# Reshaping a minibinder for a rust fungus gag domain protein

The starting design is a helical minibinder of 63 residues, set against a retrotransposon gag domain-containing protein from Austropuccinia psidii MF-1. All structures and outcomes here are computed, so any verdict on binding is a prediction from a modeled interface, not a measurement.

Target sequence: MPELSSPFSHIRSPVNTKEEKPSLFMTDLSHQDNNQVLKKEEPQLNECPRFTDEGEYDHISFIKTTDMLQEYYAIPDELITARLHSLFEKSSKIWYYGIRQTNGKNTWSLCKNEIISKWENDAWRYKIENSFENSFFDQDEDKHLTWFLKQVERLNSLYQEMSQKMVHMKILKKCGG

Starting binder sequence: MSEEDQKILVRMILKPAGLDTDENVDELLEKIKEAKPKSFPDFFAKGLEIGEEFVKEKLREMQ

Computed backbone of the complex, before any changes:
């Protein structure tokens, strides 16, 4: 159920999710449950990651989560690309429509390259670094795990080769303990 | 911090070693609780320290 990643904790609604095989709920919830047909599950739209280019965006986390969902549910590329217009928000949605008008067919691999080309730059890196450095642990805040998981996400996006032990140690140093 | 949050954190400590089974999570959590952590940072620090020894021991047992 819950993955140990804060941004992904609600991706997993407990809709009959025990099946290993993904299912397709999108367009064809048959009006009868014949029980003989394997239920195909795909994540509902509200369980998928969203991407916005406003504020502290993290395209790395968006890509990784989408890749994990594709693998877990065995989602064909064309179904991912069909959903993308619903997953981009704000100005990034406008950007996405522009990409689709310019490019004919679009695969998820090609879209990932476009996302990286657009948003993985020094300005983004500086913004995430600054956010991590300026984020302070608040002993009185009742969402300690949420704060911690956000810092893990930031470091994993910045330093994809850093060991989780090092990630955890860096965060612990910020807690003063 | 709720026991559910504690289990999530313990699972994160065990996941890099591939040892994040429910049994191992429960066992490590008990060891951390025995150290009587005073706060979330203390819980996490003790979790990393005790968890490192726990992982080493479990990996040896799998040999």
């Amino acid at each position: 159920m819950p993955e140990l990643s804060s941004p992904f904790s609600h991706i997993r609604s407990p809709v009959n999710t025990k099946e290993e095989k993904p299912s397709l709920f999108m367009t064809d919830l048959s009006h009868q449950d014949n029980n003989q047909v394997l239920k195909k599950e795909e994540p509902q739209l509200n369980e998928c990651p969203r991407f916005t280019d406003e504020g502290e965006y993290d395209h790395i986390s968006f890509i990784k989560t989408t890749d994990m969902l594709q693998e877990y549910y065995a989602i064909p590329d064309e179904l991912i690309t069909a959903r993308l217009h619903s997953l981009f928000e704000k100005s990034s949605k406008i950007w996405y429509y522009g990409i689709r008008q310019t490019n004919g067919k679009n695969t998820w691999s090609l879209c990932k390259n476009e996302i990286i080309s657009k948003w993985e730059n020094d300005a983004w890196r500086y913004k995430i670094e600054n956010s991590f450095e300026n984020s302070f642990f608040d002993q009185d805040e009742d969402k300690h795990l949420t704060w911690f998981l956000k810092q893990v996400e930031r470091l994993n996006s910045l330093y994809q080769e850093m060991s989780q032990k090092m990630v955890h140690m860096k965060i612990l140093k910020k807690c003063g303990g | 911090m709720s026991e559910e949050d504690q289990k999530i954190l313990v699972r994160m400590i065990l996941k890099p070693a591939g040892l994040d089974t429910d049994e191992n999570v429960d066992e490590l959590l008990e060891k951390i609780k025995e150290a009587k952590p005073k706060s979330f940072p203390d819980f996490f620090a003790k979790g990393l320290e005790i968890g490192e020894e726990f992982v080493k021991e479990k990996l040896r047992e799998m040999q």

The binder engages through helices 1 and 3. On helix 1, Asp5 and Ile8 touch target Leu145, Leu9 and Met12 meet target Phe148, Pro16 rests against target Gln164, and Lys15 pairs with target Glu3. On helix 3, Phe40, Pro41, Phe44, Ala45 and Leu48 cover a surface that includes target Phe137, Phe148, His168 and Leu172, while Glu52 forms a salt bridge with target Lys165.

Each step changes the current lead, the best design so far, and is judged against it.

## Helix 3 and the ends of helix 1

Step 1 combines D5E, P41N and F44L, giving a poorer predicted binder. The model cannot place it with confidence. In the starting design, Pro41 touches target Phe137 and Cys175, and Phe44 spans target Phe148, His168 and Leu172. A polar asparagine and a smaller leucine may cover this surface less well, though their effects cannot be separated from that of lengthening Asp5.

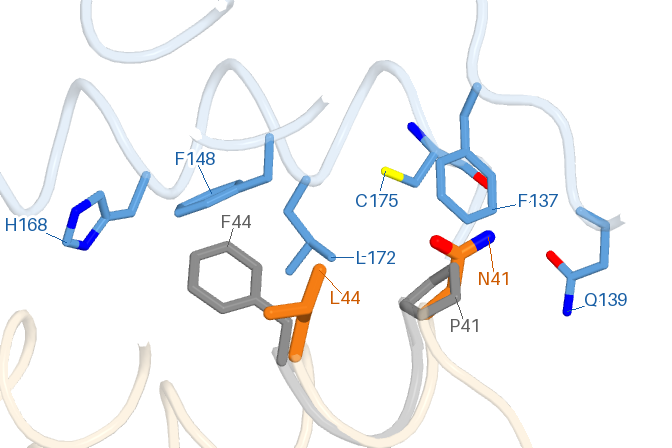
P41N and F44L, overlaid on the earlier pose near target Phe137, Phe148, Leu172 and Cys175, with old side chains gray, new ones orange and target residues blue. Only one of the repeated predictions is pictured each time, with dashes for its possible hydrogen bonds; the text counts only contacts that most of the models share.

With P16E, step 2 yields a better predicted binder, which becomes the current lead. Proline only rests against target Gln164, whereas glutamate keeps that contact and adds a hydrogen bond to its backbone. Gln164 lies at the start of a target helix, where exposed backbone NH groups often welcome a negative charge, a likely reason for the gain.

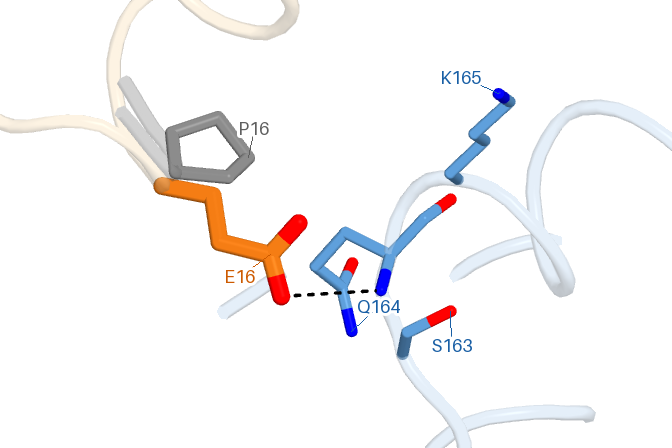
P16E beside target Ser163, Gln164 and Lys165.

Step 3, E4Y, leaves predicted binding essentially unchanged. Neither side chain at this early position in helix 1 makes lasting contact with the target, so the ring apparently has nothing to work with. The current lead keeps Glu4.

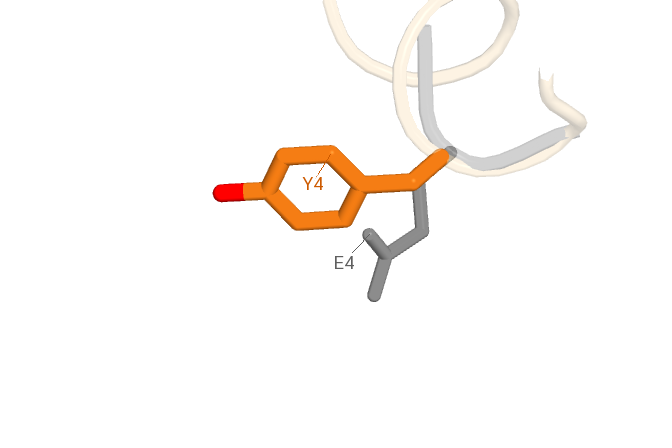
E4Y, with no target residue close enough to be drawn.

## The surface around target Phe148

L9W and E52Y together make a poorer predicted binder in step 4, and both are dropped. Trp9 touches target Leu145 and Phe148, just as leucine does. Tyr52 trades the salt bridge with target Lys165 for hydrogen bonds to that residue's backbone and to target His168. Elsewhere, Leu48 gains target Leu172, but Glu16 loses its hydrogen bond, Phe40 leaves target Phe148 and Phe44 leaves target His168. The added bulk seems to disturb more than it contributes.

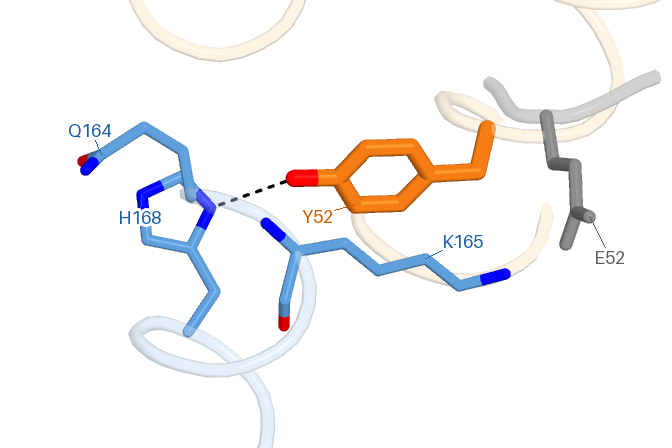
E52Y with target Gln164, Lys165 and His168.

Step 5 introduces F40W and F44W, and the result is a far poorer predicted binder, with no dependable pose. In the current lead, Phe40 lies against target Phe137, His144 and Phe148, and Phe44 also meets Phe148. Tryptophan preserves their aromatic character, so the likely difficulty is the size or shape of one or both new rings.

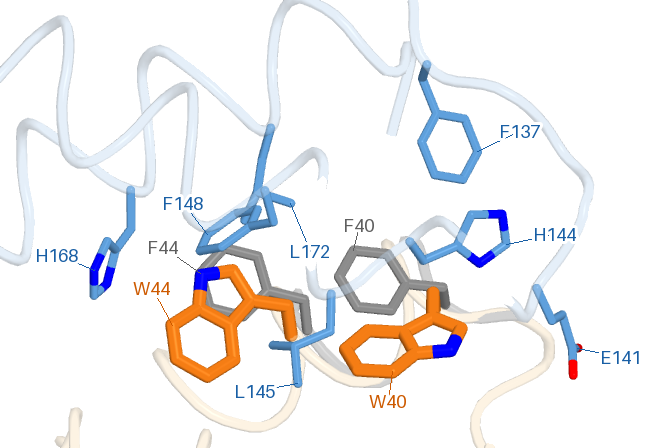
F40W and F44W among target Phe137, His144, Phe148, His168 and Leu172.

A better predicted binder comes from M12L and P41R in step 6, and both changes enter the current lead. In helix 1, Met12 touches target Phe148, Leu149 and Val152; Leu12 keeps Phe148 and exchanges the others for target His168. In helix 3, Arg41 keeps proline's contact with target Cys175 but loses target Phe137. These contacts do not readily explain the gain, and neither change can be credited alone.

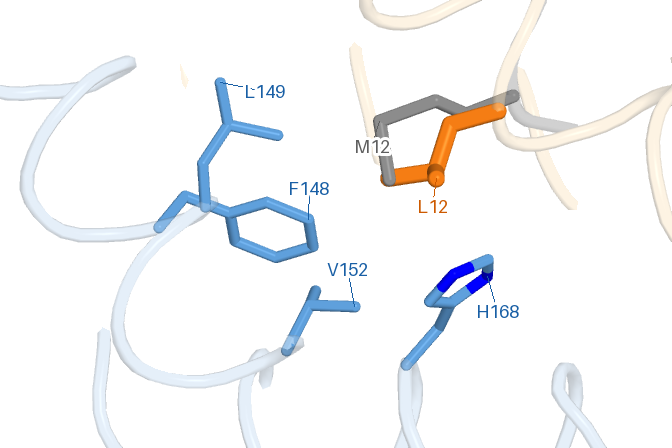
M12L near target Phe148, Leu149, Val152 and His168.

## Helix 3 and its partners on helix 1

Step 7 brings E16D, R41E and L48T, producing a far poorer predicted binder that has no reliable placement. Aspartate may be too short to reach the backbone of target Gln164. Glu41 reverses the charge beside target Cys175, and Thr48 offers less nonpolar surface than the leucine lying against target His168. Any of these could contribute.

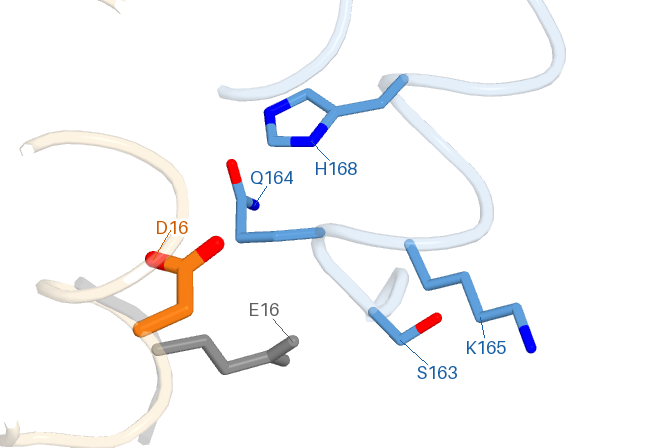
E16D, overlaid on the earlier pose beside target Ser163, Gln164 and Lys165.

The combination of D5S, F40Q and F44N in step 8 is also a far poorer predicted binder, and its position on the target is uncertain. Serine shortens the side chain touching target Leu145, while polar amides replace both rings that meet target Phe148. Losing that nonpolar cover is the most plausible cause, though no change is isolated here.

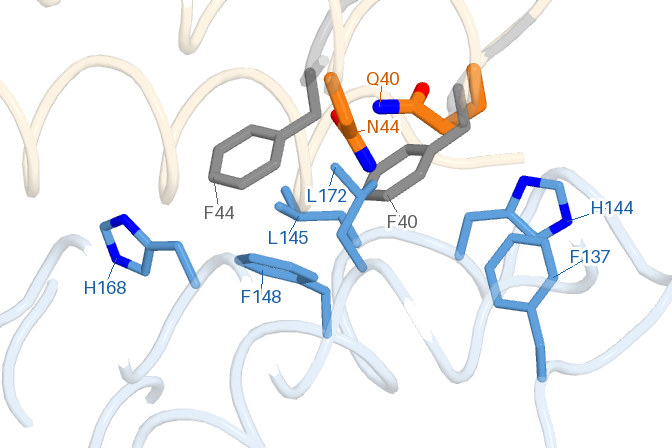
F40Q and F44N, overlaid on the earlier pose near target Phe137, Phe148, His168 and Leu172.

In step 9, F40D alone makes a far poorer predicted binder. The model again finds no trustworthy arrangement. Phe40 in the current lead nestles among target Phe137, His144, Leu145 and Phe148. Aspartate would leave much of that space empty and put a charge among largely nonpolar neighbors, which suggests that the interface depends heavily on this ring.

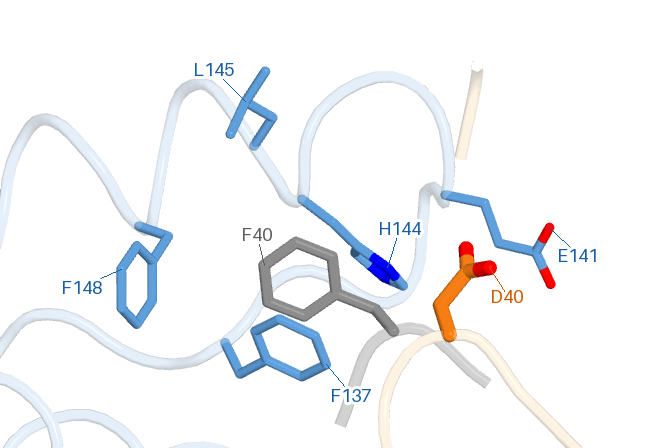
F40D, overlaid on the earlier pose among target Phe137, His144, Leu145 and Phe148.

Step 10 makes F40Y, R41F and E52S, and this too is a far poorer predicted binder, without a credible pose. Tyrosine adds a hydroxyl to the ring at position 40, Phe41 puts a rigid ring where arginine meets target Cys175, and serine cannot form the salt bridge with target Lys165. With all three altered, the result does not show whether Tyr40 alone would be tolerated.

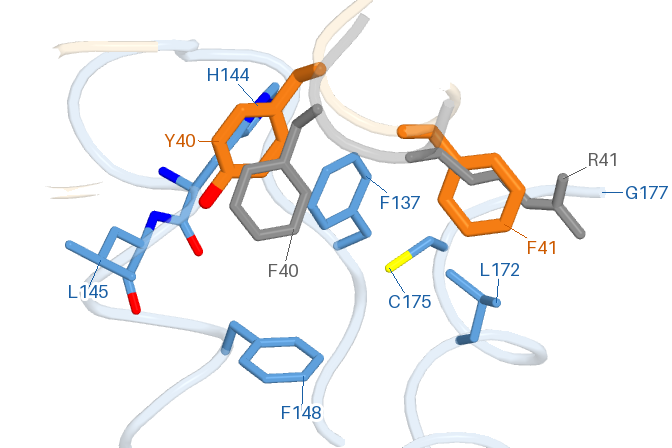
F40Y and R41F, overlaid on the earlier pose near target Phe137, His144, Phe148 and Cys175.

L9A, E16N and F44V turn the current lead into a far poorer predicted binder in step 11. No pose can be trusted, so the explanation rests on the old contacts. Alanine and valine shrink side chains that meet target Phe148 from both helices, probably leaving gaps. Asn16 lacks both the reach and the charge that glutamate brings to target Gln164.

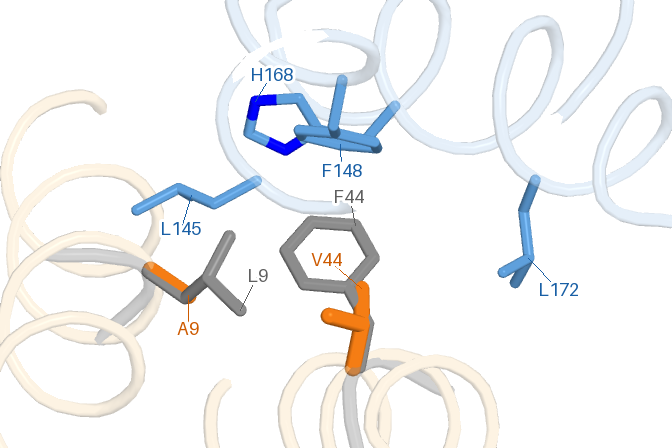
F44V and L9A, overlaid on the earlier pose near target Leu145, Phe148, His168 and Leu172.

## Helix 1 and the rim of the site

Step 12 joins L9I, K15Y and E52D to give a far better predicted binder, and all three carry forward into the current lead. Ile9 keeps target Phe148 but lets go of target Leu145. Tyr15 has no persistent target contact, nor does Lys15 by this stage. The shorter Asp52 preserves the salt bridge with target Lys165.

The binder also shifts: Met1 reaches target His144, Phe40 gains target Trp147, and Glu16 adds a hydrogen bond to the backbone of target Lys165. The gain may come from this new seating, though which change drives it is unknown.

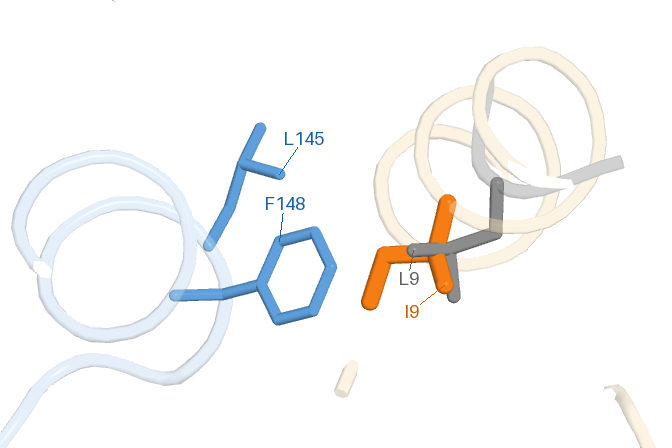
L9I beside target Leu145 and Phe148.

M1F, in step 13, is neither a better nor a poorer predicted binder, so Met1 stays. Either side chain touches target His144 from the binder's N-terminal loop. The pose moves, bringing Ile9 against target Leu145 and Tyr15 against target Pro7, yet these added contacts bring no clear predicted benefit.

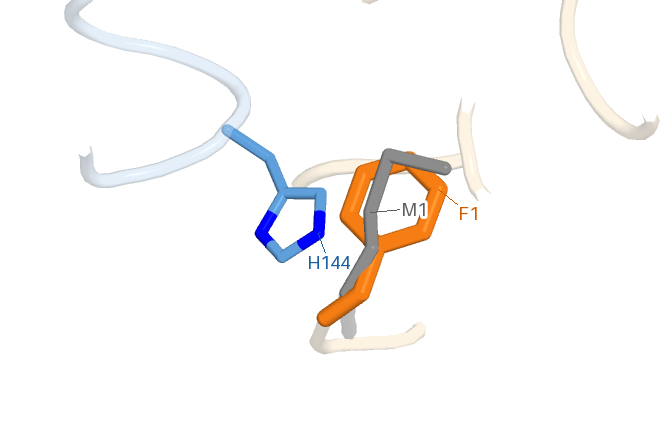
M1F next to target His144.

Step 14 restores the original proline with E16P and gives a far poorer predicted binder. Pro16 still touches target Gln164, but the contact with target Ser163 and the hydrogen bonds to the backbone of target Gln164 and Lys165 disappear. As the binder shifts, Phe40 gains target Leu145, while Met1 loses target His144 and both Ile9 and Leu12 lose target Phe148. Glu16 thus appears to help hold helix 1 in place.

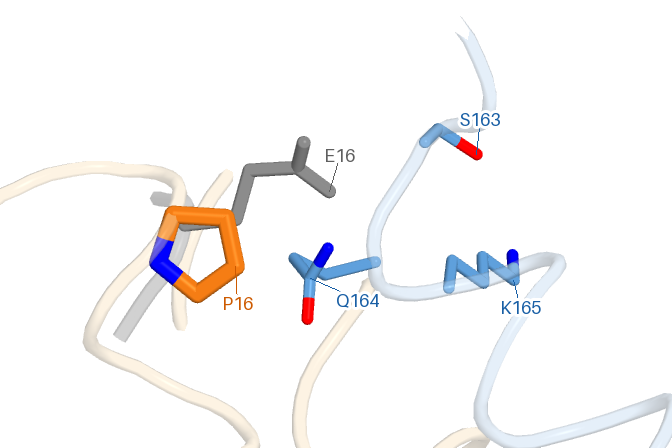
E16P beside target Ser163, Gln164 and Lys165.

With L12I, R41A and A45T, step 15 arrives at a far poorer predicted binder that cannot be positioned reliably. In the current lead, Arg41 lies along target Leu172, Cys175, Gly176 and Gly177 and hydrogen-bonds to the backbone of Leu172; an alanine side chain cannot do the same. The other changes add branching close to the binder's backbone, where Leu12 meets target Phe148 and Ala45 meets target Leu172. Lost reach and crowding are both plausible causes.

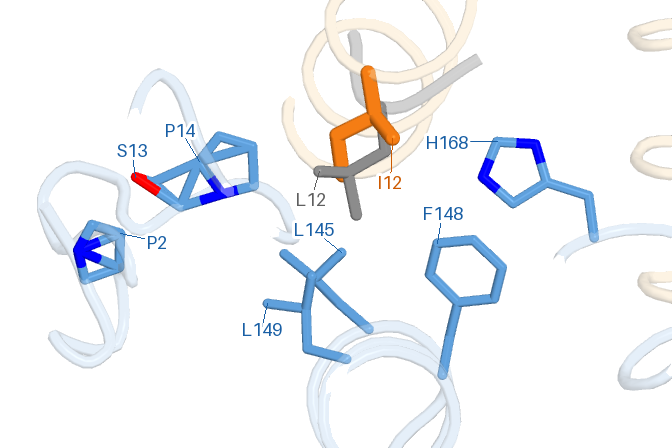
L12I, overlaid on the earlier pose near target Leu145, Phe148, Leu149 and His168.

Step 16 makes the single change E16Q, and a far poorer predicted binder results. Glutamine keeps the contact and backbone hydrogen bond with target Gln164, but loses target Ser163 and the bond to target Lys165, and the pose shifts. Since glutamine is nearly the same size as glutamate, this points to the charged carboxylate, with both oxygens able to accept hydrogen bonds, as the feature that matters.

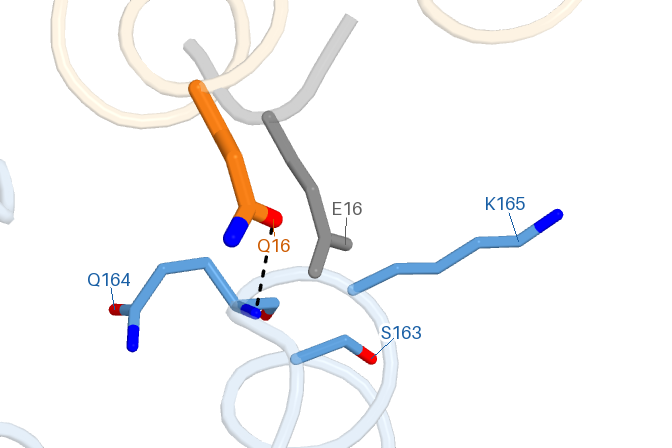
E16Q beside target Ser163, Gln164 and Lys165.

## The whole interface

The best design is the one from step 12, carrying L9I, M12L, K15Y, P16E, P41R and E52D. It is a far better predicted binder than the starting design, and its interface is modeled with confidence.

Final binder sequence: MSEEDQKIIVRLILYEAGLDTDENVDELLEKIKEAKPKSFRDFFAKGLEIGDEFVKEKLREMQ

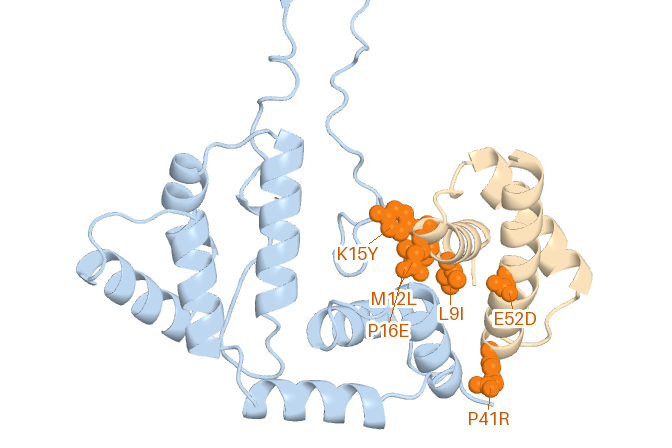
The final complex, with the target pale blue, the binder pale orange and side chains that differ from the start shown as orange spheres.

The predictions favor a close nonpolar fit around target Phe148 and Leu172. Binder Phe40 and Phe44 form its center, supported by medium-sized aliphatic side chains at positions 9, 12 and 48 and a small alanine at 45. Every variant that replaces either phenylalanine is a poorer predicted binder, although only F40D tests such a change alone.

At the rim, the clearest predicted preference is for glutamate at binder position 16, facing the backbone of target Gln164 and Lys165. The favored design also has a long arginine at 41 reaching along target Leu172 to Gly177, and an aspartate at 52 pairing with target Lys165, though both arrive alongside other changes.

Adding aromatic rings at binder positions 1 and 4 offers no clear predicted gain. The predictions favor keeping the central rings from growing, shrinking or turning polar, and avoiding any loss of charge or reach at position 16.